A methionine sits in the middle of the site we are studying on the acyl carrier protein of Faecalibaculum rodentium. With an isoleucine and a leucine, it forms a hydrophobic strip along a helix, bordered by acidic side chains. Our binder is a helical minibinder of 86 residues. Nothing here comes from binding experiments: every structure and every effect is a prediction.

Target sequence: SRIYSTTAAFYTGLEKQLRDPGIARSCNDGTERNTDMTESIQVLIARHLDVDKAAVTETARLREDLDMDEISSMELGLAISELTGTEVSEEDMDELITVQDVMQFIQRAG

Starting binder sequence: SSERVMRFAKILRRLLEKLAEILREDGFTELLRQVEELLEKVEEVMEEAKENPGDEEESMEIMRRLKEGLKELKKIYKEAKRKRAQ

Computed backbone of the complex, before any changes:
């Protein structure tokens, strides 16, 4: 039942990070460990925008490159809201242009 | 918690309402009917969440049902896009 809490599914990778203390060292020691959290967000975006994960590069534009429209924007906003525990408005989503913008938004909300 | 459930449900309701507008404009009445059924289910779930605000097991079950509703919304939307392309 814990698995189905709104935060548990998205924090499975975070649990592994806590059980593997090298993750904290990697964040300071090398940029490659940042990619695990970055990759999780890329998977989330790919799932909700229904695009190939390979297309979800940090510079990819949500609307122009990944075909985000009004419905998928609200769906992605819902997923981000669930992940961060914060309210994500339509105005917030309008300000997110690229995948990197989404990553920064999630980091600032956390 | 019931606040998290209610926020999810309100957003899902708004998504369904926007989809209903699109389907109505395009004349996709069968798909519109399916969206209207989902809206009714979301309203029921919201009432259940209000009745048991502190029950975490109930909240988890309600969230599961809402996520299933989101999957159905995505299916309906993809079908609507397919029909429009024909």
């Amino acid at each position: 039942s814990r698995i189905y809490s709104t935060t548990a599914a998205f924090y499975t990778g975070l649990e592994k990070q806590l059980r593997d203390p090298g993750i904290a060292r990697s964040c300071n020691d090398g940029t490659e460990r940042n990619t695990d959290m970055t990759e999780s967000i890329q998977v989330l975006i790919a799932r909700h925008l229904d695009v190939d994960k390979a297309a979800v590069t940090e510079t990819a534009r949500l609307r122009e490159d990944l075909d985000m429209d009004e419905i998928s924007s609200m769906e992605l906003g819902l997923a981000i809201s669930e992940l961060t525990g914060t309210e994500v408005s339509e105005e917030d989503m309008d300000e997110l242009i690229t995948v990197q913008d989404v990553m920064q938004f999630i980091q600032r909300a956390g | 918690s019931s606040e998290r459930v209610m926020r999810f449900a309100k957003i899902l309701r708004r998504l369904l309402e926007k989809l209903a507008e699109i389907l109505r404009e395009d004349g996709f009445t069968e798909l519109l009917r399916q969206v209207e059924e989902l809206l009714e289910k979301v309203e029921e779930v919201m009432e259940e969440a209000k009745e048991n605000p502190g029950d975490e097991e109930e909240s988890m079950e309600i969230m599961r049902r809402l996520k299933e509703g989101l999957k159905e919304l995505k299916k309906i939307y993809k079908e609507a896009k397919r029909k429009r392309a024909q």

Q: The binder's Met63, on helix 3, only grazes the target's Glu82. Does Met63 to Ser give the target a stronger partner than the starting design?

A: No, a weaker one is predicted. The mutant cannot be placed reliably on the target, and so faint a contact hardly explains why. Serine may support the helix less well than methionine.

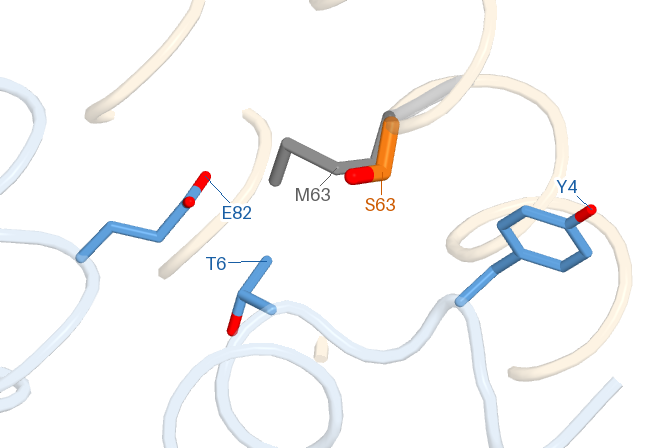
Met63 to Ser, with the old side chain gray, the new one orange, and the target's Tyr4, Thr6 and Glu82 blue. Dashes in these pictures mark polar contacts in a single prediction; a bond that most other predictions lack is treated as absent in the text.

Q: Lys18, on the binder's helix 1, rests against the target's Glu70 and forms a salt bridge with it. Does Lys18 to Asn leave affinity intact?

A: No, predicted affinity drops, and no clear binding arrangement emerges. Asparagine is shorter and uncharged, so the likely cost is the salt bridge.

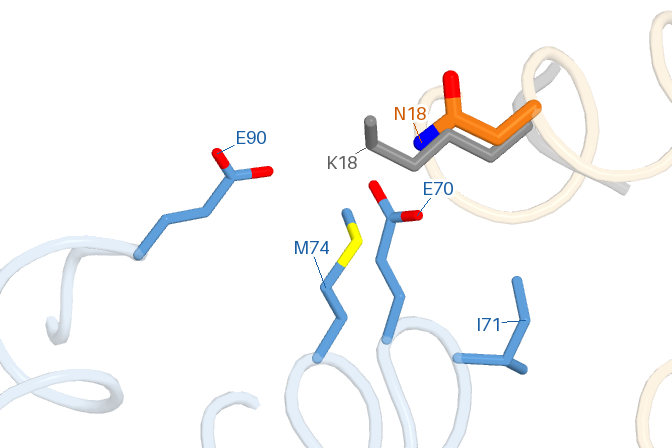
Lys18 to Asn, with the target's Glu70, Ile71, Met74 and Glu90.

Q: Near the start of helix 1, the binder's Arg4 brushes the target's Glu82 and Gly85. Is the Arg4 to Phe mutant worse at binding than the starting design?

A: Yes, it is predicted to be worse. Its contacts are uncertain, but a positive side chain plausibly suits this acidic edge better than an aromatic ring does.

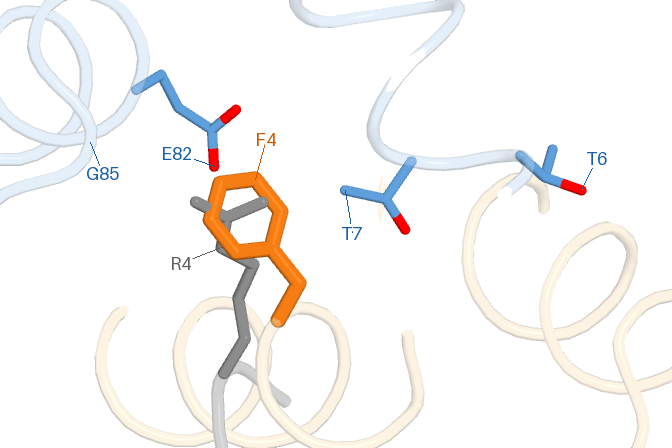
Arg4 to Phe, beside the target's Thr6, Thr7, Glu82 and Gly85.

Q: The binder's Leu15, on helix 1, lies against the target's central methionine, Met74. What does Leu15 to Gln do to binding strength?

A: Computed binding strength decreases, and the mutant's position on the target is unresolved. A polar amide probably makes a poor replacement for leucine against the hydrophobic strip.

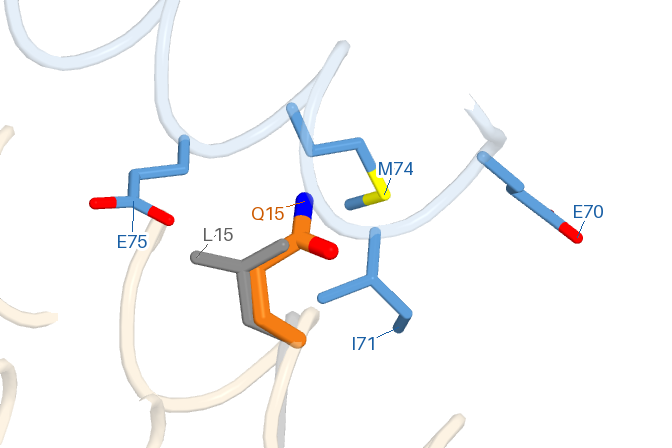
Leu15 to Gln, with the target's Glu70, Ile71, Met74 and Glu75.

Q: One turn earlier, the binder's Ile11 touches the target's Leu78. Would the Ile11 to Tyr mutant outcompete the starting design?

A: No, it would be expected to lose. There is no dependable structure to inspect, though tyrosine's large, rigid ring may be too bulky for the space beside the target's Leu78.

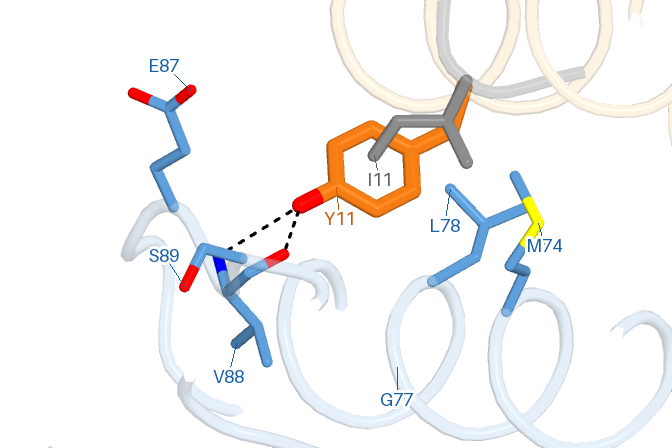
Ile11 to Tyr, near the target's Met74, Gly77, Leu78 and Glu87.

Q: On helix 3, the binder's Tyr77 lies against the target's Asp69 and Ile71, and hydrogen-bonds to that aspartate. Does Tyr77 to Leu disrupt association?

A: Yes, modelled association is disrupted, leaving no convincing bound orientation. Leucine is hydrophobic enough for an isoleucine neighbour but cannot hydrogen-bond to an aspartate, which may be the trouble.

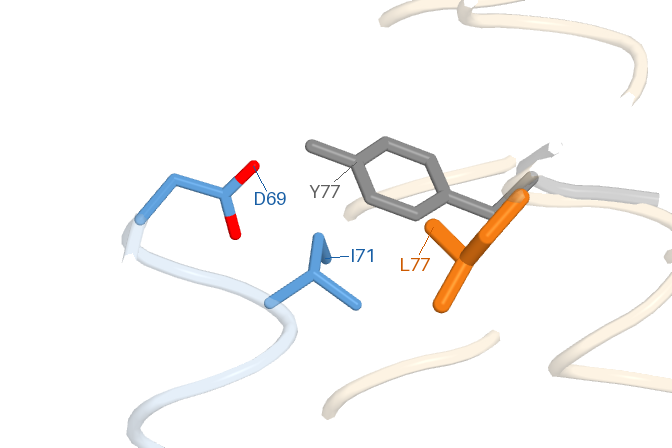
Tyr77 to Leu, with the target's Asp69 and Ile71.

Q: The binder's Lys74, also on helix 3, leans on the target's Glu75 and pairs with its charge. Does Lys74 to Tyr make a stronger partner for the target?

A: No, the prediction is a weaker partner, with an uncertain placement. Trading a flexible cation for a bulky neutral ring probably fits poorly beside a glutamate. The starting design remains the best design so far.

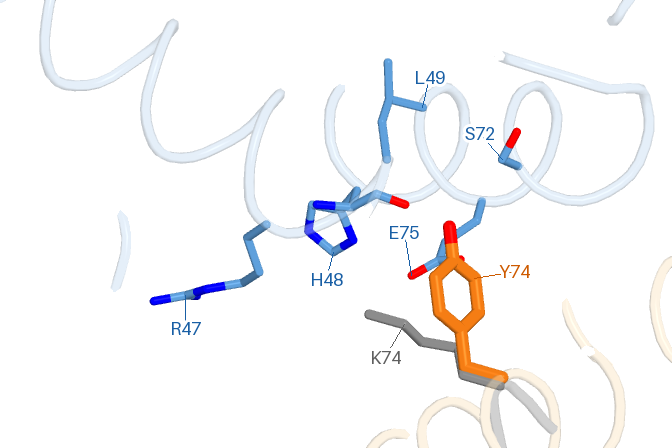
Lys74 to Tyr, near the target's His48, Ser72 and Glu75.

Q: Return to the binder's Tyr77, with its hydrogen bond to the target's Asp69 and its contact with Ile71. Does Tyr77 to Arg leave affinity unchanged?

A: No, predicted affinity actually increases. The new arginine still touches the target's Ile71 and forms salt bridges with Asp69 and Glu75. That glutamate loses its salt bridge to the binder's Lys74 but gains contact with the binder's Leu15. Arginine seems to suit both kinds of surface, offering a hydrocarbon stem to the strip and a positive tip to the acids. We carry Arg77 forward in the best design so far.

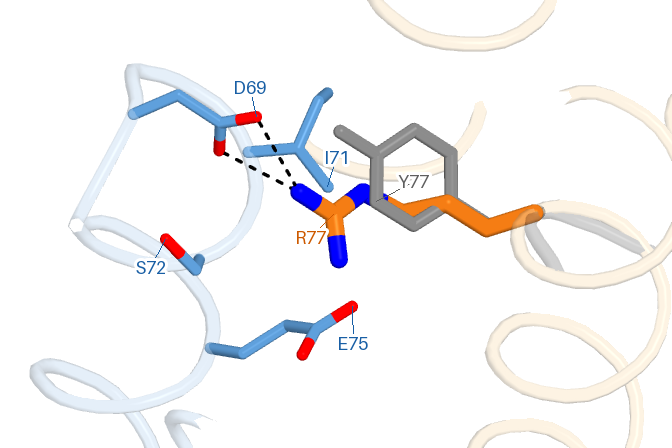
Tyr77 to Arg, with the target's Asp69, Ile71, Ser72 and Glu75.

Q: The binder's Arg7, on helix 1, hydrogen-bonds to the target's Ser81 and rests on Glu87. Is the Arg7 to Ala mutant worse at binding than the best design so far?

A: Yes, its predicted binding is worse. Alanine still touches the target's Glu87, but the hydrogen bond is gone. The binder shifts, and its Lys67 settles against the target's Glu82 in a salt bridge, apparently without making up the loss.

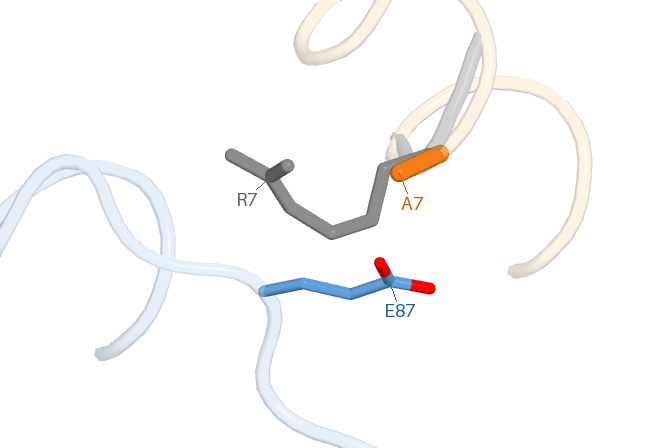
Arg7 to Ala, beside the target's Glu87.

Q: Glu61, on the binder's helix 3, has no lasting contact with the target. How does Glu61 to Asp affect binding strength?

A: Predicted strength is about the same. Aspartate makes no steady contact either, so shortening this side chain probably matters little. We keep the glutamate.

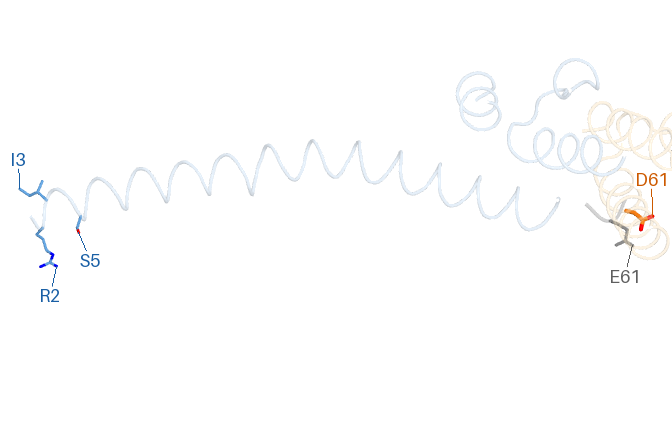
Glu61 to Asp, with the target's Arg2, Ile3 and Ser5.

Q: The binder's Arg77 pairs with the target's Asp69 and Glu75 while touching Ile71. Would the Arg77 to Phe mutant outcompete the best design so far?

A: No, it is predicted to lose by a wide margin, with no trustworthy bound structure. Phenylalanine, like leucine, offers neither arginine's charge nor tyrosine's hydroxyl. Together these mutants suggest that the position needs a polar partner for the target's Asp69.

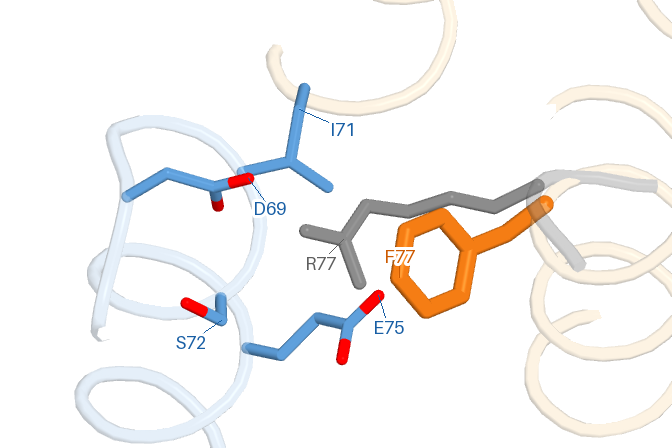
Arg77 to Phe, near the target's Asp69, Ile71, Ser72 and Glu75.

Q: Suppose we remove the charge from the binder's Glu61, which has no regular partner on the target. Does Glu61 to Ser disrupt association?

A: No, computed association is essentially unaffected. Serine finds no partner either. Elsewhere, the binder's Arg14 loses contact with the target's Met74, at no evident cost. The substitution is not kept.

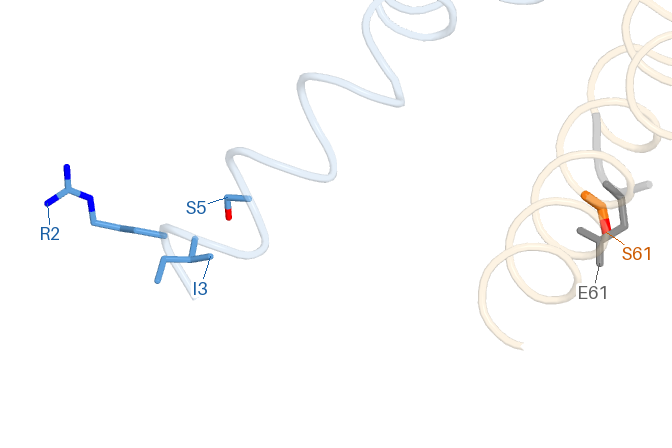
Glu61 to Ser, with the target's Arg2, Ile3 and Ser5.

Q: In the best design so far, the binder's Lys18 touches the target's Met74 and Glu70, forming a salt bridge with the latter. Does Lys18 to Asp give the target a stronger partner?

A: No, a far weaker one is predicted, and its contacts cannot be assigned. Asparagine only removes the positive charge, whereas aspartate reverses it and probably repels the target's Glu70.

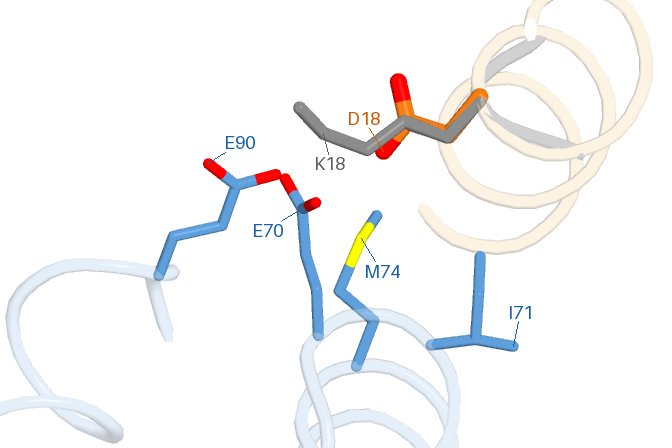
Lys18 to Asp, with the target's Glu70, Ile71, Met74 and Glu90.

Q: The binder's Phe8, on helix 1, lies across the target's Leu78 and Glu82. Does Phe8 to Gln preserve affinity?

A: No, modelled affinity falls. The binder adopts a different orientation, with the glutamine against the target's Asp69, at the other end of the strip. The ring's broad hydrophobic face probably helps hold helix 1 in place.

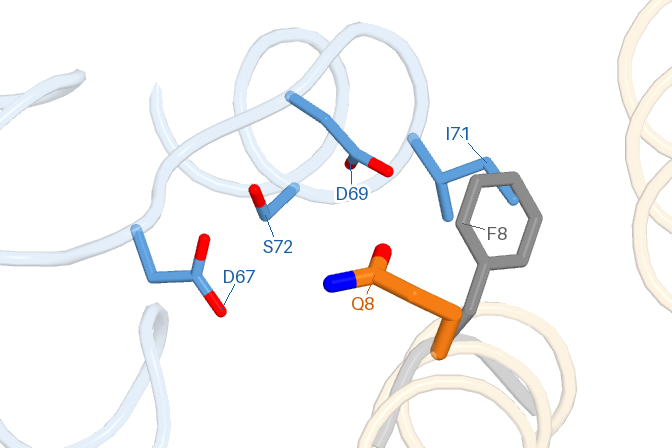
Phe8 to Gln, with the target's Asp67, Asp69, Ile71 and Ser72.

Q: Glutamine is the neutral look-alike of the binder's Glu61, which makes no consistent target contact. Is the Glu61 to Gln mutant worse at binding than the best design so far?

A: No, it is predicted to be roughly equivalent. Glutamine does not engage the target either, again suggesting that the charge is dispensable. The glutamate stays.

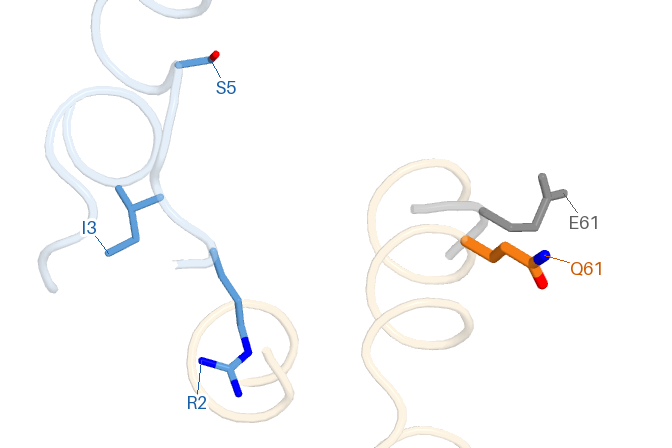
Glu61 to Gln, with the target's Arg2, Ile3 and Ser5.

Q: The binder's Arg14, on helix 1, touches the target's Met74 and forms a salt bridge with Glu90. What is the impact of Arg14 to Met on binding strength?

A: Predicted strength decreases. Methionine keeps the contact with the target's Met74 but cannot pair with Glu90. New salt bridges join the binder's Arg7 and Lys67 to the target's Glu87 and Glu82, respectively, yet they seem not to compensate for the missing one.

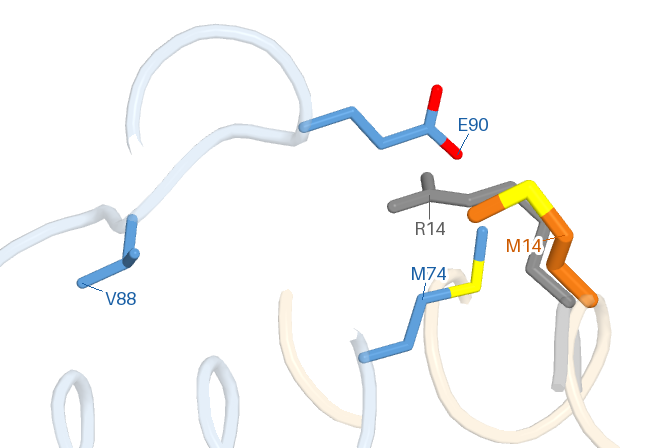
Arg14 to Met, beside the target's Met74, Val88 and Glu90.

Q: Now put a hydrophobic residue in place of the binder's Glu61, which has no stable hold on the target. Would the Glu61 to Leu mutant outcompete the best design so far?

A: Plausibly not; the predictions look evenly matched. Leucine also forms no lasting contact, presumably because this position lies outside the interface. The best design so far is unchanged.

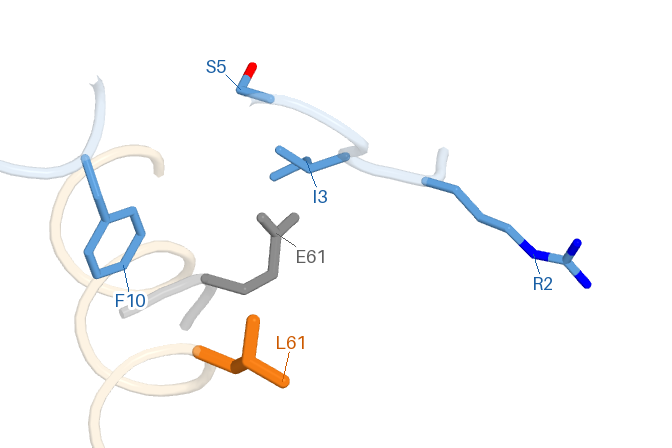
Glu61 to Leu, with the target's Arg2, Ile3, Ser5 and Phe10.

Q: Look again at the binder's Ile11, resting against the target's Leu78. Does Ile11 to Gln disrupt association?

A: No, association is predicted to be greatly promoted. Glutamine keeps the contact with the target's Leu78 and adds a hydrogen bond to Ser81. Farther along, the binder's Lys18 and Arg77 gain contacts with the target's Ile71 and Ser72, respectively. Unlike tyrosine, glutamine is slender and flexible, which probably lets it fit beside the leucine while its amide reaches the serine. We keep this substitution.

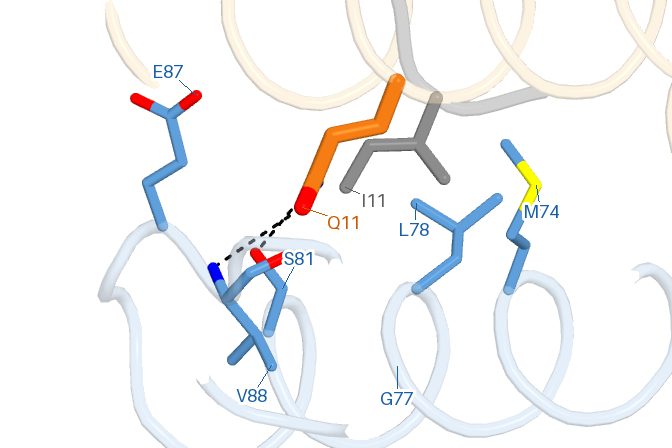
Ile11 to Gln, near the target's Met74, Gly77, Leu78 and Ser81.

The best design overall carries Tyr77 to Arg and Ile11 to Gln. It is predicted to bind far better than the starting design, and its interface is modelled with confidence.

Final binder sequence: SSERVMRFAKQLRRLLEKLAEILREDGFTELLRQVEELLEKVEEVMEEAKENPGDEEESMEIMRRLKEGLKELKKIRKEAKRKRAQ

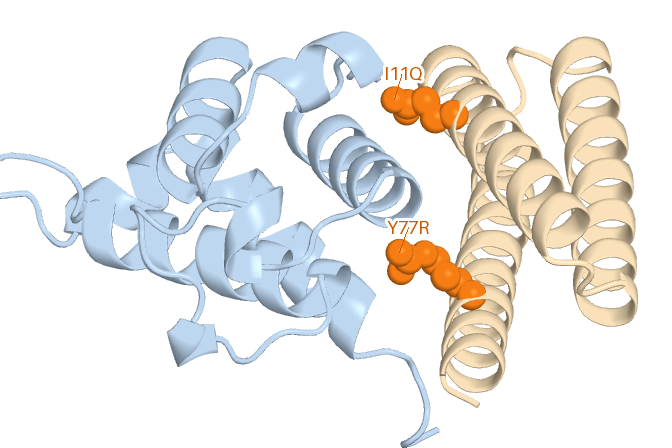
The whole final complex, with the target pale blue, the binder pale orange, and the substituted side chains Gln11 and Arg77 as orange spheres.

So what does this target want from a binder? The predictions favor covering its strip of Ile71, Met74 and Leu78 with hydrophobic side chains. The binder's Phe8 and Leu15 do this, and glutamine serves poorly at either position. The binder's Ile22 and Leu70 also touch the strip, though no mutant tests them. At binder position 11, where the strip meets the target's Ser81, the favored residue is glutamine, which can both pack and hydrogen-bond.

Around the strip, the predictions favor long, positive side chains. In the final complex, the binder's Arg4, Arg14, Lys18 and Arg77 pair with the target's Glu82, Glu90, Glu70 and Asp69, respectively. The binder's Arg7 is also worth keeping, now against the target's Gly85 and Glu87, as is the binder's Lys74, which touches the target's Glu75 and hydrogen-bonds to His48.

The changes to avoid in the binder, on these predictions, are neutral replacements for those positive residues, especially phenylalanine at 77, along with an acid at 18 and a bulky tyrosine at 11. Serine at 63 is disfavored too, for reasons the contacts leave open. Binder position 61 tolerates acidic, polar and hydrophobic residues alike, with little change in predicted binding.